# Substitutions in a minibinder against an ApeI dehydratase-like protein

Target sequence: MNDAPAWHVLGRVETSDTGEMHTEVRIPPESPWFSGHFPGEPILPGIAQLGIAYDAVCKALGCHISITGFSRVKFKKIIRPGDCLKVIVTPKEDRQGVYVFRIVAGDDLACSGTMTLGKRSGILEP

Starting binder sequence: MSLEDKVREAMEAARREGTEEDVRKARLLLKPPGEPPTPQEMREIGNFEEKNEKLILKIFRIMFRQ

This is the structural model for those sequences.
């Protein structure tokens, strides 16, 4: 039995006609990202948003691939407990293993960037 | 390894290997959940520029064991 609270929960990945992949994200109120009681307004840390984006890309690809880079990472809006989140993943047309990601909170872009995933090593013949 | 331990390790790496800007950006990226952002920090949570990309990856690998 899993007693630990989930950090985030991804929904089913939907793929559009253009090849964009979308998934909804729920951040449970008991998420470790929000651990502790704030007198003010708790926020989702930027690093958690990158983890969510990476998890979404891997889920969309159907496998776990090591990350080798981030570029053009931007945080535009604060994400709070209860926000409705969606992650949008777009393969970069001219680069294999490169994905544009966006996290949308409601109707607003909250986080965007590009991530590069490594390639699987082939088996070398002697 | 707890979230608190991971955050401490990531901040130590930024201090050891980063510039003054890298440390400031790392702090913003890793803002502990028990510390609400200041108004200035809210304005600075914006862009991570090309010069910060190596730091972002290093922190990510510490936080998520890549």
């Amino acid at each position: 039995m899993n007693d630990a609270p989930a950090w985030h929960v991804l929904g089913r990945v939907e793929t559009s006609d253009t090849g964009e992949m979308h998934t909804e994200v729920r951040i449970p109120p008991e998420s470790p990202w929000f651990s502790g009681h704030f007198p003010g307004e708790p926020i989702l840390p930027g690093i958690a948003q990158l983890g969510i984006a990476y998890d979404a890309v891997c889920k969309a690809l159907g496998c776990h691939i090591s990350i080798t880079g981030f570029s053009r990472v931007k945080f535009k809006k604060i994400i709070r407990p209860g926000d409705c989140l969606k992650v949008i993943v777009t393969p970069k047309e001219d680069r294999q293993g490169v994905y544009v990601f966006r996290i949308v909170a409601g109707d607003d872009l909250a986080c965007s960037g590009t991530m590069t995933l490594g390639k699987r090593s082939g088996i070398l013949e002697p | 390894m707890s979230l608190e331990d991971k955050v401490r390790e990531a901040m130590e790496a930024a201090r050891r290997e980063g510039t003054e800007e890298d440390v400031r950006k790392a702090r913003l990226l890793l803002k502990p959940p028990g510390e609400p952002p200041t108004p200035q920090e809210m304005r600075e949570i914006g862009n991570f520029e090309e010069k910060n990309e190596k730091l972002i990856l290093k922190i990510f690998r510490i936080m998520f064991r890549q």

The target is an ApeI dehydratase-like domain-containing protein from a Deltaproteobacteria bacterium, possibly just one domain of it. Its site combines a largely hydrophobic helical surface (W33, I47, L50, G51, Y54), a strand and loop running from I67 to I78, and a loop carrying F38, I43 and P45.

The 66-residue binder lays helix 4 across the target's helical surface and strand, while L29 in helix 2 hydrogen bonds to the backbone of target G46 and I47. The end of the binder's helix 3 and its short strand follow target V73 to F75. Every structure and every effect on binding here is a computational prediction, not a measurement.

Each mutant is made from and compared with the current lead, initially the starting binder. Residues belong to the binder unless assigned to the target.

## Helix 4 and the loop after helix 2

The first mutant pairs F60->D with R61->V in helix 4, and is predicted to destabilize the complex severely. In the lead, F60 sits among target I47, L50, G51, Y54, I67 and F70, and R61 hydrogen bonds to the backbone of target I67. The mutant cannot be placed reliably, so its contacts are unknown. Burying a carboxylate in that hydrophobic pocket is a likely cost, though the two substitutions are not separated here.

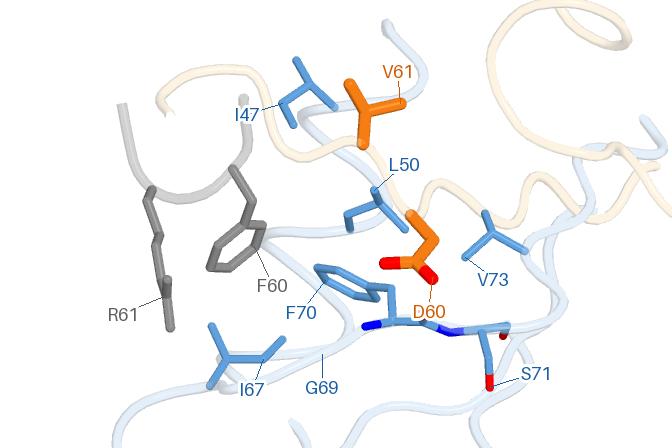
F60->D and R61->V, laid onto the lead's pose near target I47, L50, I67 and F70, with old side chains gray, new ones orange and target residues blue. The close-ups each come from a single predicted structure, whose polar contacts are dashed; some don't hold up in repeat predictions, and the text doesn't count them.

K31->L, in the loop after helix 2, is predicted to be neutral. The lysine only grazes target P45, whereas leucine lies against target H37, F38, I43 and P45, and its backbone hydrogen bonds to that histidine. Nearby, P37 moves from target I43 to F38. The added contact brings no clear advantage, and the lead stays.

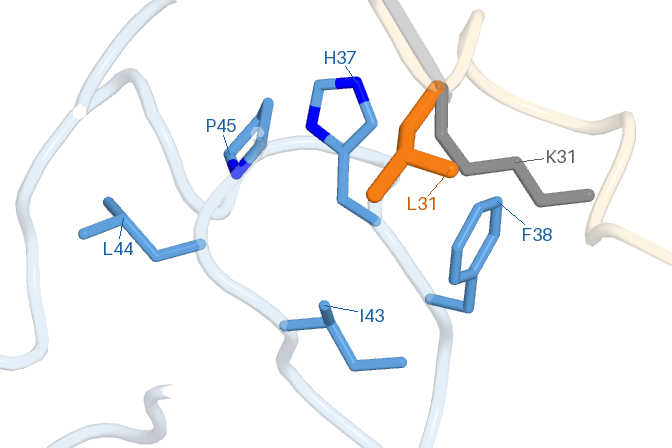
K31->L beside target H37, F38, I43 and P45.

With F60->L, predicted binding is reduced. Of the pocket that surrounds the phenyl ring, leucine keeps only target I47, and L57 also loses target G69. Since leucine is still hydrophobic, this suggests that the pocket needs the reach and broad face of the ring.

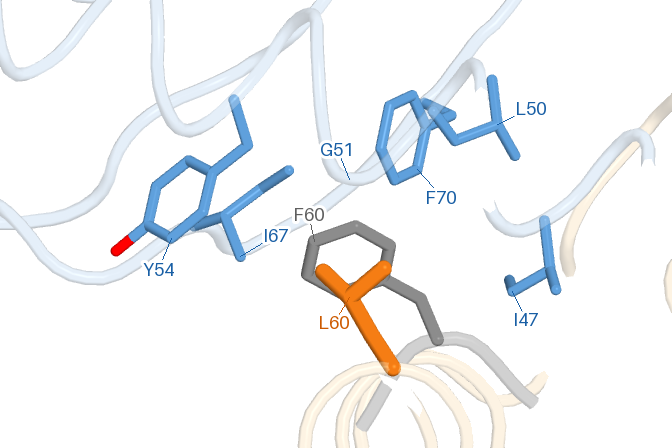
F60->L among target I47, L50, G51, Y54, I67 and F70.

Earlier in helix 4, E53->A is predicted to be harmless. Glutamate rests on target F70 and S71, while alanine hardly reaches the former. K31 meanwhile picks up contacts with target H37, F38 and I43. The carboxylate appears dispensable in this background, but the lead is not displaced.

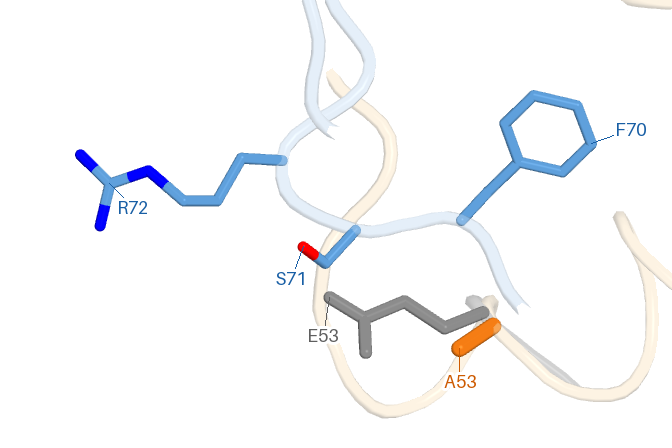
E53->A next to target F70, S71 and R72.

## The short strand and its surroundings

Combining P32->Y in the loop with F48->A in the strand is predicted to be deleterious. Position 32 merely trades a glancing contact with target F38 for one with target H37. F48, however, hydrogen bonds to the backbone of target V73 and covers target V73 and F75, and alanine leaves only a faint contact with that valine. The strand is the more plausible source of the loss, although neither substitution is tested alone.

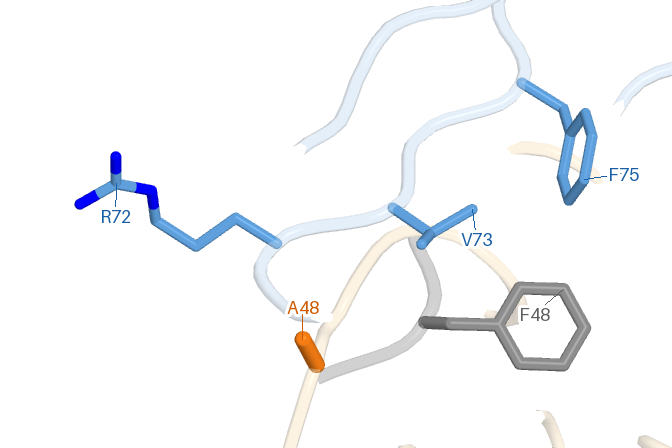
F48->A opposite target R72, V73 and F75.

Predicted binding is unchanged by I56->Y in helix 4. Isoleucine sits against target F70 and V73, while tyrosine only brushes target L50, F70, V73 and F75. At the same time, N47 and F48 gain backbone hydrogen bonds to target F75, which may offset the looser packing. The tyrosine is not kept.

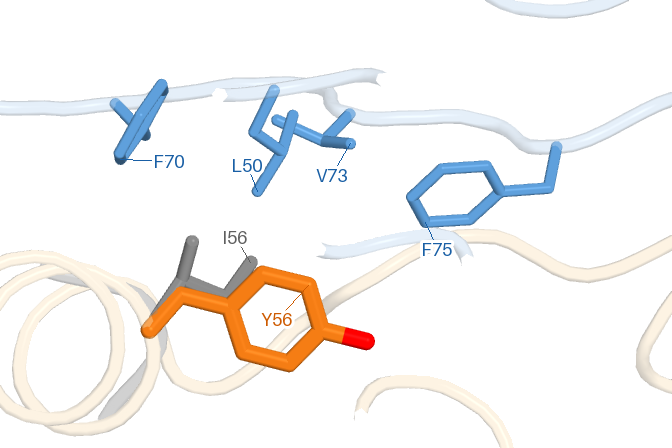
I56->Y facing target L50, F70, V73 and F75.

The mutant carrying E35->K in the loop and I45->V in helix 3 is predicted to be neutral. E35 makes marginal contact with target F38, as I45 does with target F75, and neither replacement touches the target consistently. There seems to be little to lose, and the lead stands.

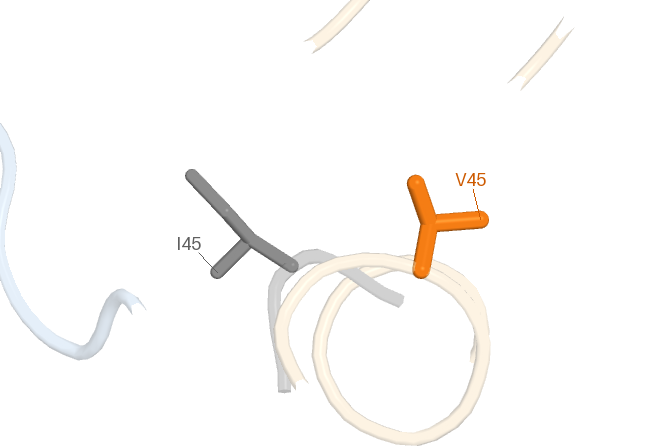
I45->V, with the old binder laid onto the new pose and no target residue close enough to draw.

On its own, E35->K also leaves predicted binding unchanged and is not carried forward. Both side chains just skim target F38. Tolerance of a charge reversal fits a position that mostly faces solvent.

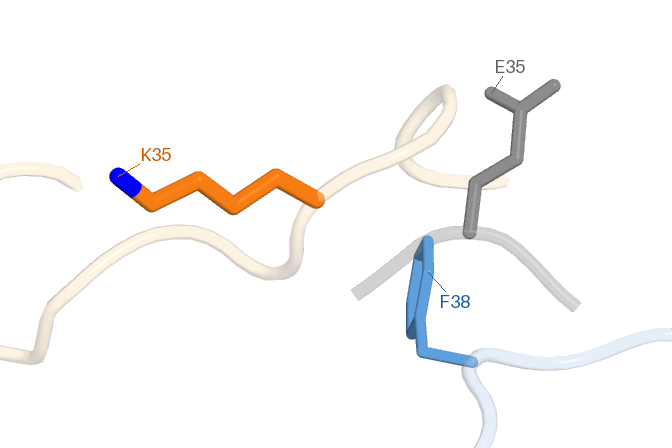
E35->K near target F38, with the old binder laid onto the new pose.

G46->R, at the end of helix 3, is predicted to stabilize the complex. Glycine makes a backbone hydrogen bond to target F75, whereas arginine leans on target I78. The strand's pairing shifts as well: F48 now bonds to the backbone of target F75, E50 to that of target V73, and E49 lies against target K74. The gain may come from this new register as much as from the arginine's own packing. This mutant becomes the current lead.

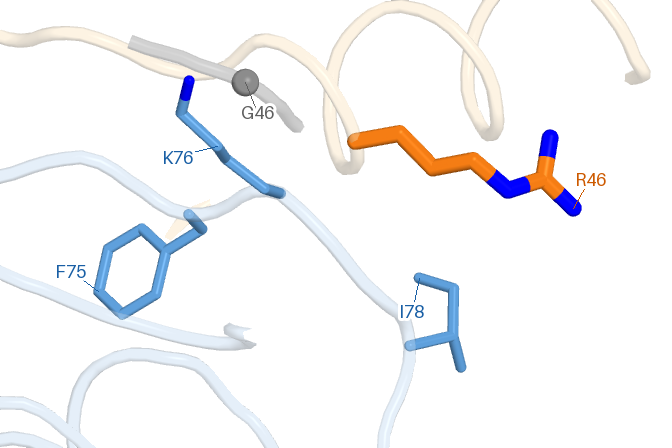
G46->R beside target F75, K76 and I78, with the old binder laid onto the new pose.

## The C-terminus and the face of helix 4

Together, R61->W in helix 4 and Q66->W at the C-terminus are predicted to be harmful. In the current lead, R61 hydrogen bonds to the backbone of target I67, and Q66 both touches and hydrogen bonds to target Y54. W61 scarcely meets target I67, and W66 finds no lasting partner. Polar contacts are apparently given up with no packing in return, but each position's share is unknown.

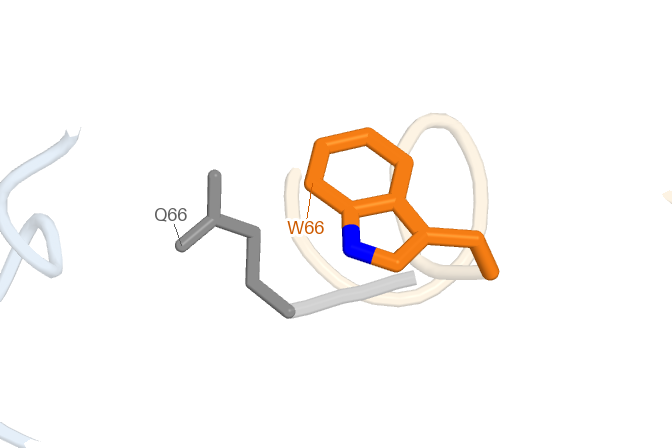
Q66->W, with the old binder laid onto the new pose and no target residue near enough to draw.

F64->W, late in helix 4, reduces predicted binding. Phenylalanine fits against target W33, I47 and G51. Tryptophan keeps target W33 and G51 and reaches target H8 and Y54, but loses target I47. The larger indole probably cannot settle as the phenyl ring does over the shallow surface left by the target's glycine.

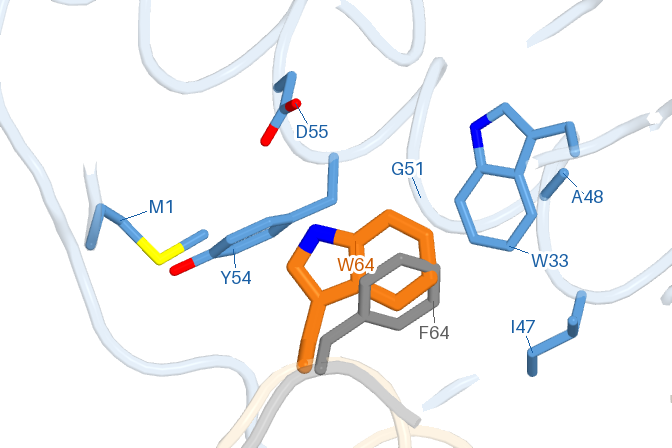
F64->W among target W33, I47, G51 and Y54.

I56->L is predicted to be beneficial, and joins R46 in the current lead. Both isomers contact target L50, F70 and V73, and the hydrogen bond from Q66 to target Y54 actually disappears, so the contacts do not explain the gain. Leucine generally suits a helix better than a beta-branched residue, but that alone is no reliable guide to this position.

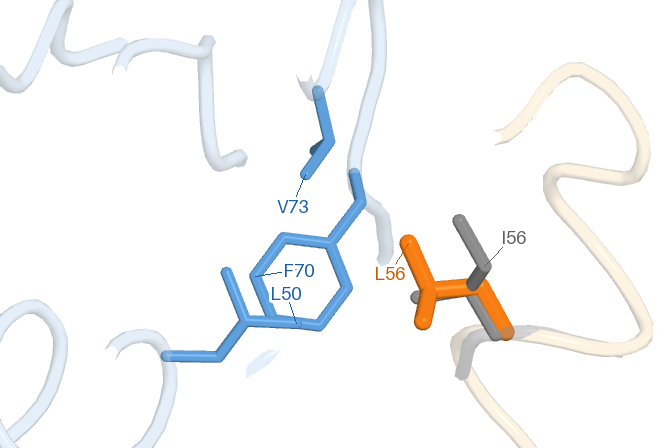
I56->L against target L50, F70 and V73.

## The strand and its flanking helices and loop

M42->V in helix 3 with E50->L in the strand is predicted to be harmless. Methionine lightly touches target E41 and I78, and valine settles more firmly on the latter. Position 50, however, loses its backbone hydrogen bond to target V73. The effects may cancel or may both be small, and neither substitution is kept.

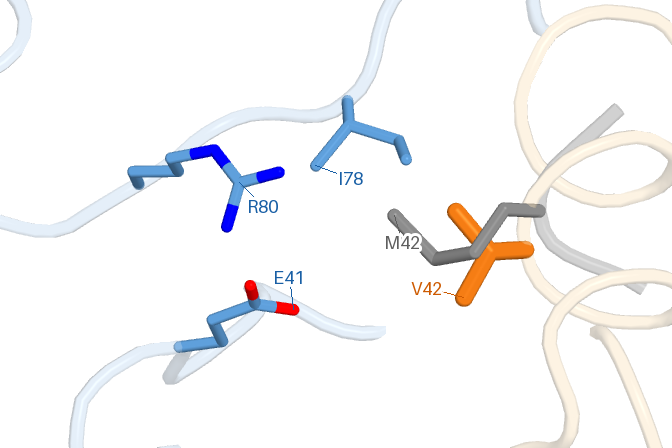
M42->V near target E41, I78 and R80.

E53->Q is predicted to be strongly deleterious. Glutamine lies on target F70 and S71 just as glutamate does. Elsewhere, I59 gains contact with target I47 and R46 is no longer close to the like-charged target R80, neither of which looks damaging. The contacts do not account for this result, and a simple need for negative charge is doubtful because alanine is tolerated in the starting binder.

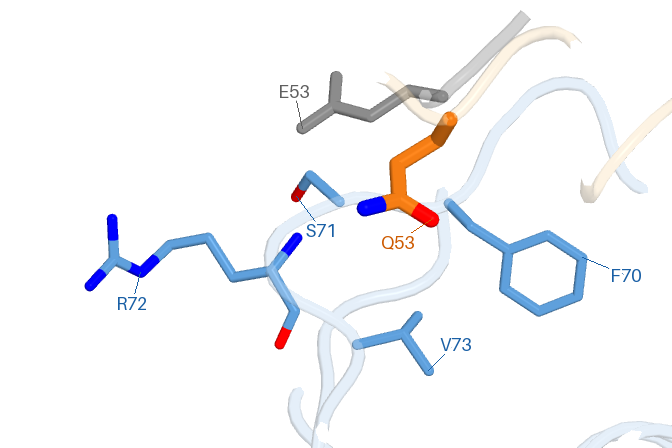
E53->Q beside target F70, S71, R72 and V73.

When K31->L is combined with E50->F, predicted binding is improved, and both enter the current lead. L31 contacts target I43 and P45, as the lysine does in this background, and F50 retains the backbone hydrogen bond to target V73. Leucine may suit that nonpolar patch, and phenylalanine favors strand geometry. Still, K31->L alone is predicted to be neutral in the starting binder and E50->F is never isolated, so the credit goes to the pair.

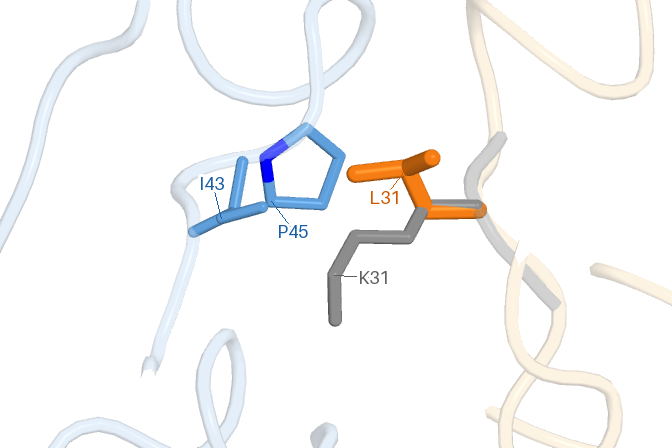
K31->L against target I43 and P45.

L56->V is predicted neither to stabilize nor to destabilize the complex, so leucine stays. Valine keeps target F70 but loses target L50 and V73, and E53 slips off target F70. In possible compensation, R46 gains a backbone hydrogen bond to target K77 and I59 meets target I47. With beta-branched valine tolerated, no simple rule of size or branching orders the residues tried here.

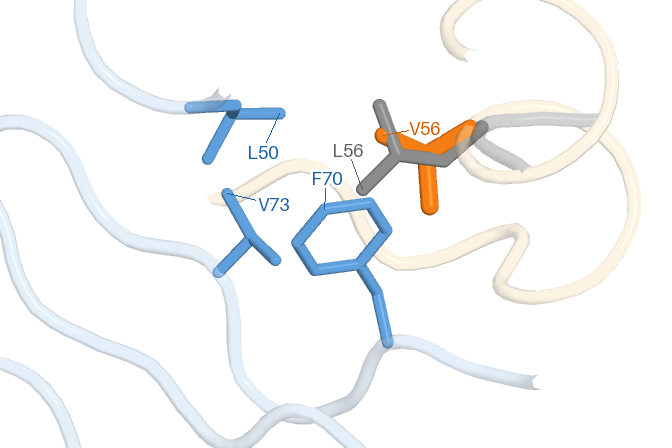
L56->V facing target L50, F70 and V73.

E35->D in the loop with F48->M in the strand leaves predicted binding unchanged, and neither is adopted. Aspartate grazes target F38 as glutamate does. Methionine preserves both the packing and the backbone hydrogen bond with target F75, while N47 adds hydrogen bonds to target F75 and K76. Set beside the mutant containing F48->A, this suggests that position 48 needs hydrophobic bulk but not necessarily a ring.

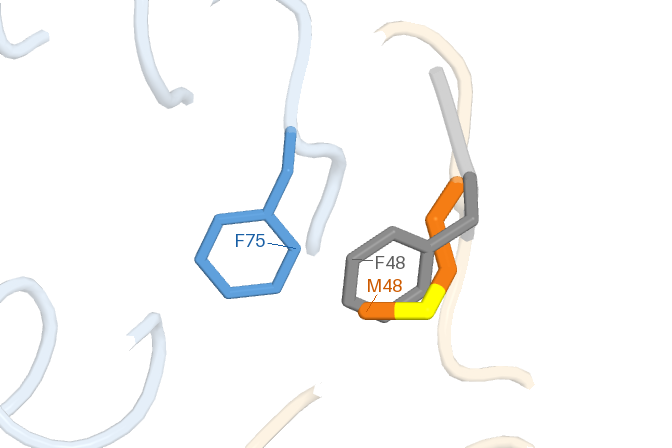
F48->M next to target F75.

## The interface as a whole

The best design carries K31->L, G46->R, E50->F and I56->L. Its interface is modelled with confidence, and its predicted binding is greatly improved over the start.

Final binder sequence: MSLEDKVREAMEAARREGTEEDVRKARLLLLPPGEPPTPQEMREIRNFEFKNEKLLLKIFRIMFRQ

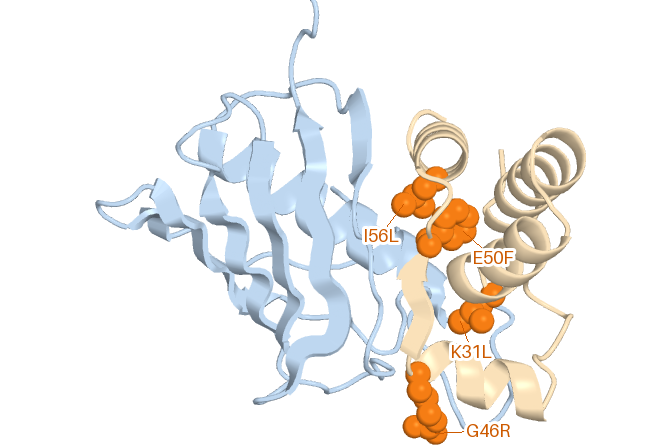
The final complex, with the target pale blue, the binder pale orange and side chains that differ from the start as orange spheres.

The predictions favor a hydrophobic helix face over target I47, L50, G51 and F70, with phenylalanine at binder positions 60 and 64 and leucine, or about equally valine, at 56. L3, L29, L30, L57 and M63 supply surrounding contacts but are never varied. Along target V73 to F75, the predictions favor a backbone-paired strand with a bulky hydrophobic residue at 48, preceded by R46 on target I78. F50 in that strand is favored jointly with L31 on target I43 and P45, while position 35 accepts either charge.

They disfavor a smaller side chain at 60, tryptophan at 64 and, for unclear reasons, glutamine at 53. On the evidence of double mutants only, they also argue against a charge at 60, alanine at 48, and replacing the polar residues at 61 and 66 with tryptophans.